How can a small protein grip a surface where oily side chains lie among charged and polar ones? This site on a bacterial thioesterase domain-containing protein mixes isoleucine and leucine with lysines, acidic residues and loop backbone. A binder has to cover nonpolar surface while compensating any polar group it takes away from water.

Target sequence: MIWFHKELTLEKINSINKNTLLEHLNINITEIGPDFLVGTMPVNSTTHQPYGVLHGGASCVLAESVGSVASNLILDNKISYAVGQSITANHLRPVSSGLVTAKAQIMHKGRKSHLWEIKITDENDKLVCLSTLTMAIVER

Starting 75-residue minibinder: SPSSSGEDVSPAEVERLMAEGKAIADDVERGGDSEEGAERLLALFPDAADLVARAGRPSANDLRQAARIMILEVP

Modelled complex:
């Protein structure tokens, strides 16, 4: 497993995200894999664009949020942390309701940076957004 | 204080610890004494000594981040 902590739980991860943007958008981490992290975000009036479909910017927030949480779970936060450096996103399919699910898969785990691939899917497993995220590692 | 017996901390205890950590940080943010805030955080998370001793007088944000780091380390 790539995670720094031996005994991660969803309760601990979601608790540290309270009082942040993730709480405001109801982004929840729902699965901890050996080298990936999964989170969800509702599609409703809080995440819609004016025409009633998921805002592409909200998809970017979801992708960056899951990747950033994942990067920081790899690191010993007593000595370093990760900050977002660059994100790309291709918005491939509209969605108007329900949940979207982001799976952040590690692609490169370097000393100075992490690269994530984030696939965002709808409830039918159709690809909504394909994103890559570079996280820069900063020493404390 | 969190469980010391090696049993896993329940979801309810995680929530309580985060709420207490937030309350400590919020008090300092509103003008409370930061050294008292650090003492309260160490009573909650004894292993946070190095985190709260940094910079000498921890800010509200320092205390908030220390609580978040320590939550990931409870059993």
């Amino acid at each position: 497993m790539i995670w720094f902590h031996k005994e991660l739980t969803l309760e601990k991860i979601n608790s540290i995200n309270k009082n942040t943007l993730l709480e405001h958008l109801n982004i929840n981490i729902t699965e901890i894999g050996p080298d990936f992290l999964v989170g969800t975000m509702p599609v409703n009036s809080t995440t819609h664009q004016p025409y009633g479909v998921l805002h592409g910017g909200a998809s970017c927030v979801l992708a960056e949020s899951v990747g950033s949480v994942a990067s920081n779970l790899i690191l010993d936060n007593k000595i370093s942390y990760a900050v977002g450096q660059s994100i790309t996103a291709n918005h491939l399919r509209p969605v108007s309701s329900g949940l979207v699910t982001a799976k952040a898969q590690i692609m490169h785990k370097g000393r100075k940076s992490h690269l994530w691939e984030i696939k965002i899917t709808d409830e039918n497993d159709k690809l909504v957004c394909l994103s890559t995220l570079t996280m820069a590692i900063v020493e404390r | 204080s969190p469980s010391s017996s090696g049993e896993d901390v329940s979801p309810a205890e995680v929530e309580r610890l985060m709420a207490e950590g937030k309350a400590i940080a919020d008090d300092v943010e509103r003008g409370g004494d930061s050294e008292e805030g650090a003492e309260r955080l160490l009573a909650l998370f004894p292993d946070a000594a190095d985190l709260v001793a940094r910079a000498g007088r921890p800010s509200a944000n320092d205390l908030r981040q220390a609580a978040r780091i320590m939550i990931l380390e409870v059993p």

All structures and outcomes here are computed predictions, plausible but untested by experiment. Each variant is made from the running best, initially the starting design.

## Variant 1: P75Q

Is the P75Q variant predicted to bind more tightly than the running best?

Result: No, far less tightly. The binder's last residue, Pro75, only grazes target Glu7 and Lys12, yet with glutamine the binder cannot be placed reliably. Such light contacts do not explain so large a loss.

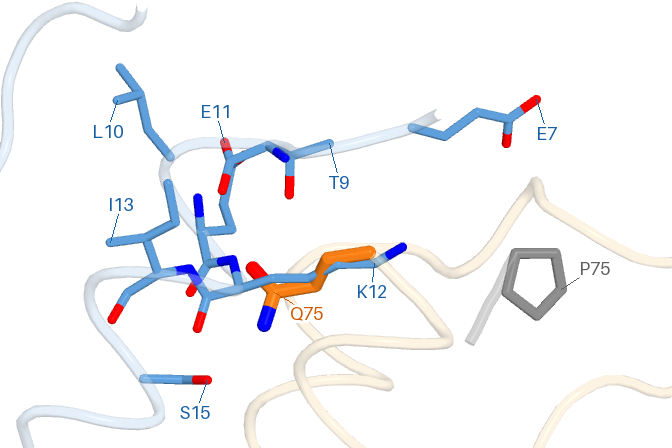
P75Q laid onto the earlier pose, with the old side chain gray, the new one orange and target residues, including Glu7 and Lys12, blue. Here and below, any dashes link polar atoms that lie close in one sampled model; the text follows the consensus of the predictions, so the two can differ.

## Variant 2: E15I, M18L, R68F

Does combining E15I, M18L and R68F lose or gain predicted affinity?

Result: It loses a great deal. Binder Glu15 forms a salt bridge with target Lys18, binder Met18 rests on target Ser15 and Ile16, and binder Arg68 hydrogen-bonds to the target backbone. The variant has no dependable binding arrangement. Losing polar partners may matter, but the edits cannot be judged separately.

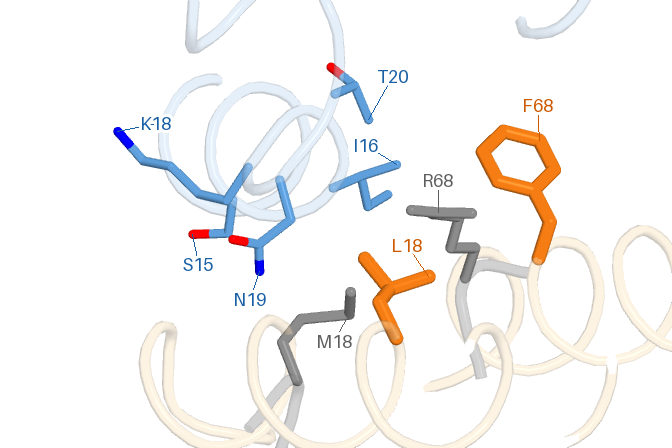
R68F and M18L beside target Ser15, Ile16 and Lys18.

## Variant 3: E73K

If you try E73K, what outcome for binding do you anticipate?

Result: A predicted decline. Binder Glu73, on helix 4, lies against target His5 and forms a salt bridge with target Lys78. Reversing its charge probably turns attraction into repulsion, although the new contacts are uncertain.

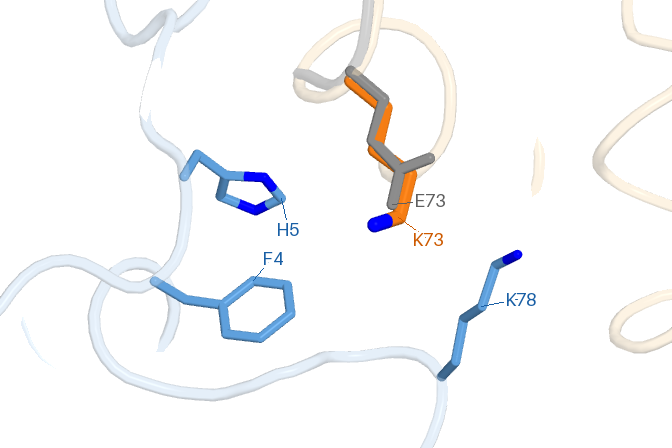
E73K with target Phe4, His5 and Lys78.

## Variant 4: P11N, L72Q, P75D

Do P11N, L72Q and P75D together tighten predicted binding?

Result: No, they weaken it greatly. Binder Pro11 touches target Glu11, while binder Leu72 nestles among target His5, Lys12, Ile16 and Leu73. No trustworthy complex emerges after the edits. Polar glutamine may suit that partly oily hollow poorly, but replacing binder Pro75 is already costly by itself in P75Q.

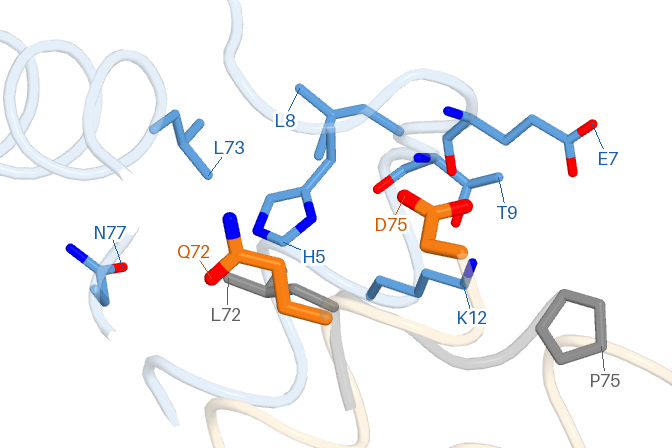
L72Q and P75D laid onto the earlier pose, near target His5, Glu7, Lys12 and Leu73.

## Variant 5: R68K

Can you tell whether R68K loses or gains modelled affinity?

Result: It gains affinity in the model and becomes the running best. On binder helix 4, Arg68 hydrogen-bonds to the backbone of target Ile16 and Lys18. Lysine keeps the charge, the bond to Ile16 and the packing against it, but drops the bond to Lys18. These contacts leave the gain unexplained.

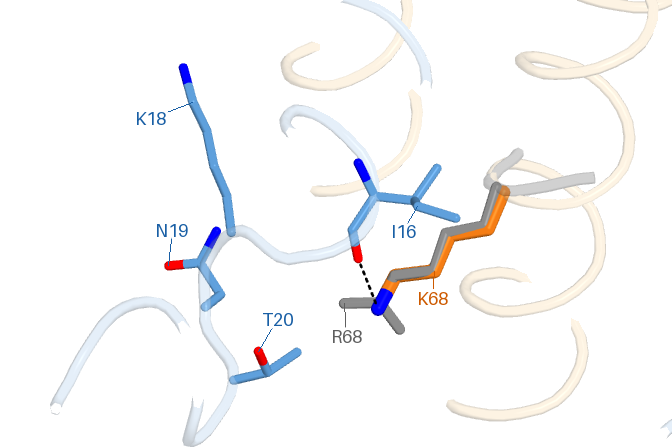
R68K beside target Ile16, Lys18 and Asn19.

## Variant 6: K22L

What do you expect K22L to do to binding?

Result: Predicted binding improves, and the edit is carried forward. On binder helix 1, Lys22 leans on target Asn19, whereas leucine just brushes target Lys18 and Asn19. Removing a positive charge near Lys18 may help. Elsewhere, binder Ile69 gains contact with target Lys78, while binder Leu72 loses its packing against target Ile16 and a backbone hydrogen bond to target His5.

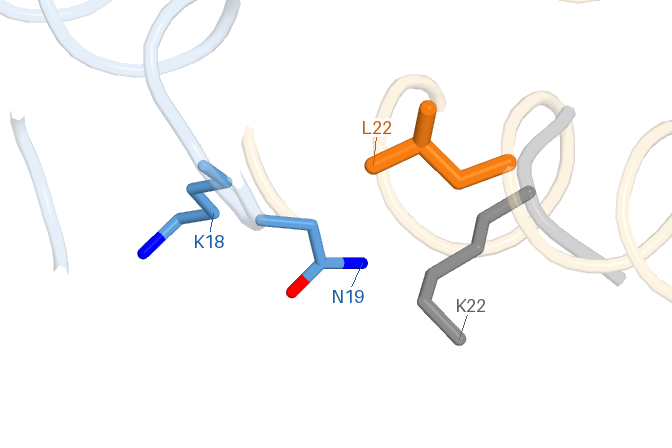
K22L next to target Lys18 and Asn19.

## Variant 7: A53R

Is the A53R variant expected to bind more tightly than the running best?

Result: No, about as tightly, so the edit is not kept. Neither alanine nor arginine at this binder loop position contacts the target consistently, which probably explains the indifference.

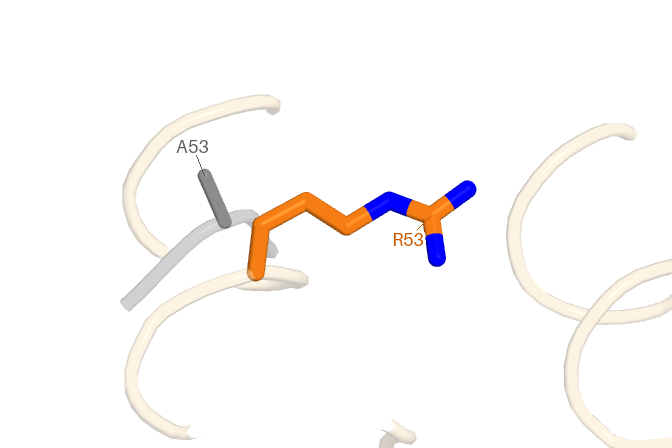
A53R, with no target residue near enough to draw.

## Variant 8: A19D, K68R, V74L

Does predicted affinity fall or rise with A19D, K68R and V74L?

Result: It rises, and all three edits enter the running best. Binder Asp19 forms a salt bridge with target Lys18, where alanine has no lasting contact. Binder Arg68 regains its bond to the backbone of that lysine, and binder Leu74 retains valine's backbone hydrogen bond to target Lys12. Binder Ile71 also gains packing against target Lys12 and Ile16. The new charge pair is a plausible contributor, but no edit is isolated.

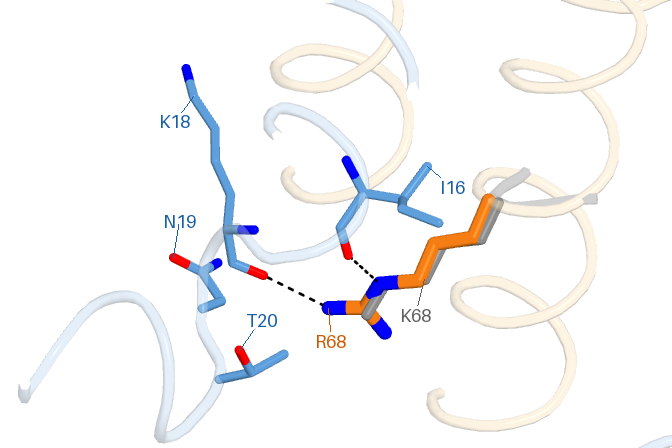
K68R beside target Ile16, Lys18 and Asn19.

## Variant 9: R68Q, I69H, L74Q

If you try R68Q, I69H and L74Q together, what do you anticipate?

Result: A steep decline in predicted binding. Binder Gln68 still bonds to the backbone of target Ile16 but loses target Lys18. Binder His69 keeps isoleucine's contact with target Lys78 but loses target Asn77, while binder Gln74 preserves the backbone bond to target Lys12. Lost charge and reduced nonpolar surface may both contribute.

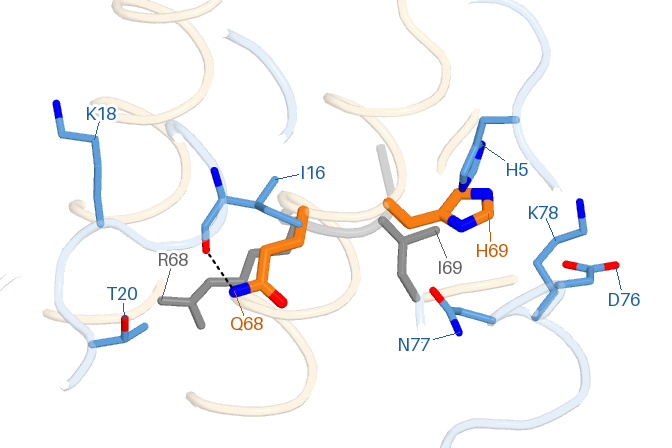
R68Q and I69H with target Ile16, Lys18, Asn77 and Lys78.

## Variant 10: R68F

Does R68F alone give tighter modelled binding?

Result: No, the modelled binding is weaker. Binder Phe68 still lies against target Ile16, but its ring cannot donate arginine's hydrogen bonds to the target backbone, a likely reason for the loss. Binder Leu72 also loses contact with target Lys12.

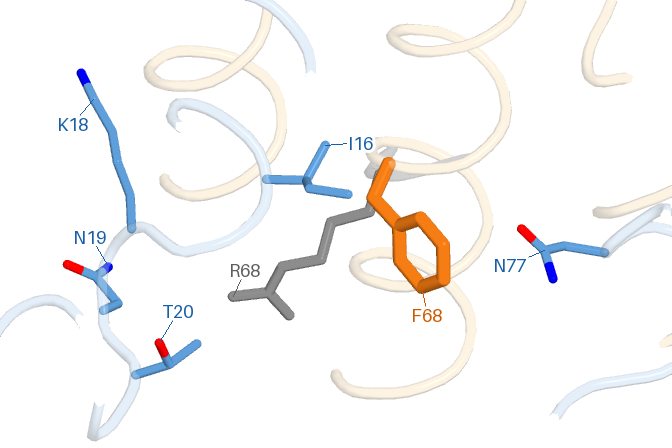
R68F near target Ile16, Lys18 and Asn77.

## Variant 11: I71F

Does the I71F variant lose or gain affinity relative to the running best?

Result: It loses much of its predicted affinity. Binder Ile71 fits against target Lys12 and Ile16, and phenylalanine additionally reaches target Ser15. However, binder Pro11, Val14 and Ile69 lose their contacts with target Glu11, Lys12 and Lys78, respectively. The bulky ring may disturb the wider fit.

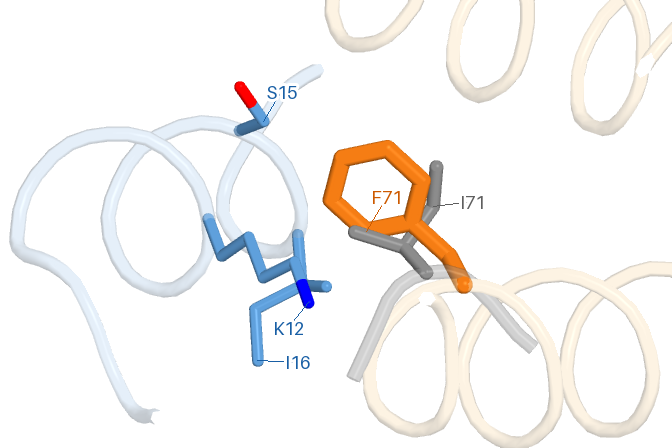
I71F against target Lys12, Ser15 and Ile16.

## Variant 12: L72R

What outcome for binding do you foresee with L72R?

Result: A large predicted decline. Binder Arg72 keeps leucine's contacts with target His5, Ile16 and Leu73, but not Lys12. It adds hydrogen bonds to target Asn77 and the backbone of target Asn72, Leu73 and Leu75, while binder Met18, Ile69 and Glu73 lose packing. Burying a charge and unsettling other contacts probably cost more than the new bonds repay.

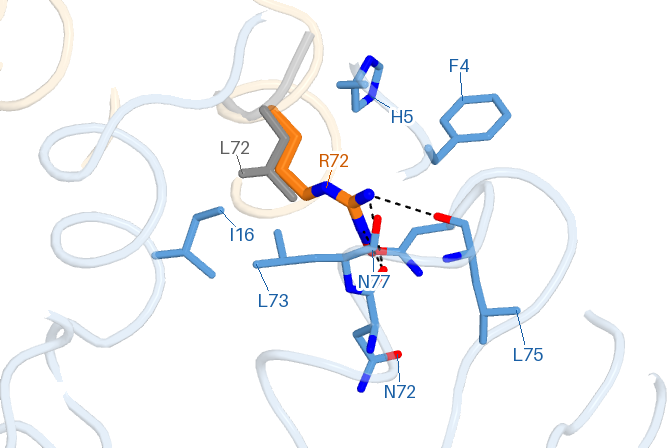
L72R among target His5, Ile16, Asn72, Leu73, Leu75 and Asn77.

## Variant 13: I71K

Is the I71K variant predicted to hold the target more tightly?

Result: No, far less tightly. The edit replaces the binder's nonpolar contact with target Lys12 and Ile16, and the resulting placement is unreliable. A positive charge probably suits neither the like-charged lysine nor the oily isoleucine.

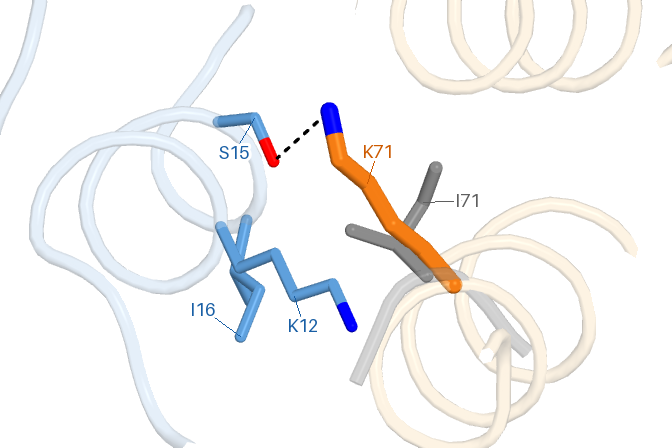
I71K with target Lys12, Ser15 and Ile16.

## Variant 14: E39K

Does E39K bring a loss or a gain in computed affinity?

Result: Essentially neither, and the running best stands. Position 39 on binder helix 2 has no persistent target contact with either side chain, so its charge appears to matter little.

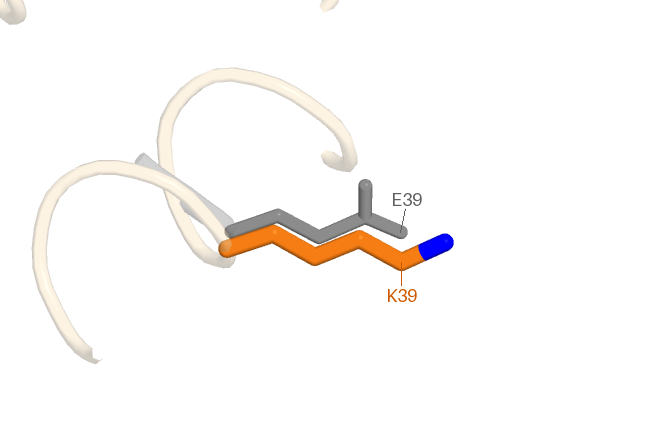
E39K, with no target residue within drawing range.

## Variant 15: P11A

If you try P11A, how do you expect binding to respond?

Result: Essentially no predicted change, so proline stays. On binder helix 1, alanine touches target Glu11 as proline does, suggesting that this contact does not need the ring.

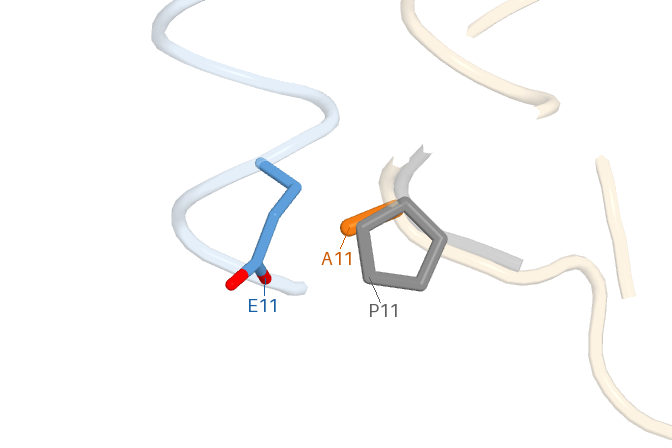
P11A beside target Glu11.

## Variant 16: E73D

Is the E73D variant expected to bind more tightly than the running best?

Result: No, about as tightly, and glutamate is retained. The shorter binder Asp73 preserves the contact with target His5 and the salt bridge to target Lys78. It no longer sits close to the like charge of target Asp76, but binder Leu22 loses touch with target Lys18 and Asn19. Taken with E73K, this suggests that charge matters more than length here.

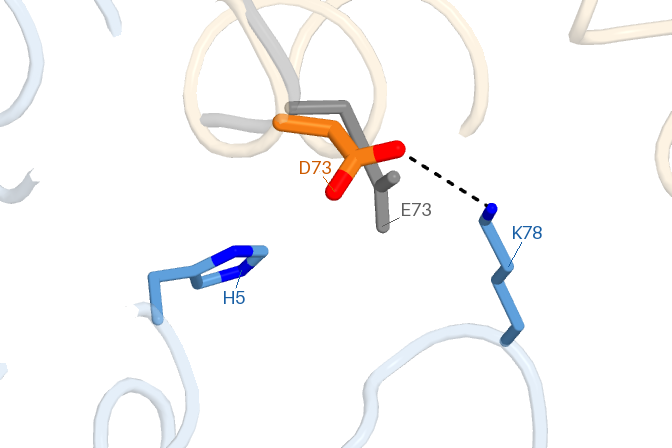
E73D with target His5 and Lys78.

## What this target wants

The best design overall is variant 8, which differs from the start by A19D, K22L and V74L. Its interface is modelled with confidence, and its predicted binding is far better than the starting design's.

Final sequence: SPSSSGEDVSPAEVERLMDEGLAIADDVERGGDSEEGAERLLALFPDAADLVARAGRPSANDLRQAARIMILELP

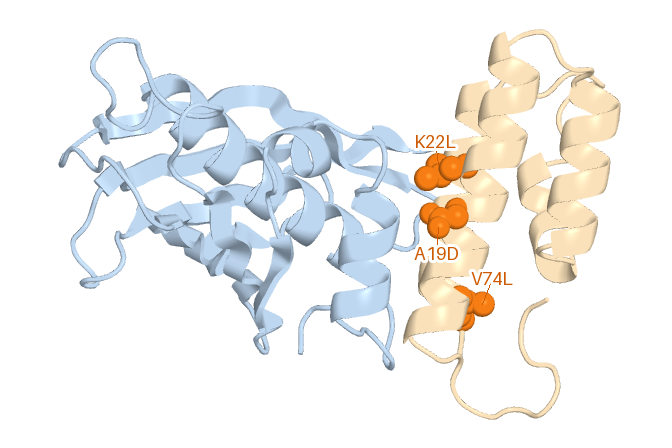
The final complex, with the target pale blue, the binder pale orange and side chains that differ from the start as orange spheres.

The predictions favor aliphatic side chains at the centre of the interface, with binder Ile71 and Leu72 on helix 4 covering the area around target Lys12 and Ile16, supported by binder Val14 and Met18. At binder position 68 they favor a positive hydrogen-bond donor facing the target backbone. The final design has arginine, although lysine does better in the only direct comparison.

Around this centre, the favored design matches the target's charges. An acid at binder position 73 pairs with target Lys78, and binder Glu15 and Asp19 pair with target Lys18, with neutral binder Leu22 alongside.

In the binder, the predictions argue against a positive charge at positions 71, 72 or 73, phenylalanine at 68 or 71, and glutamine in place of Pro75. Extra local contacts appear to be of little use when they disrupt packing elsewhere.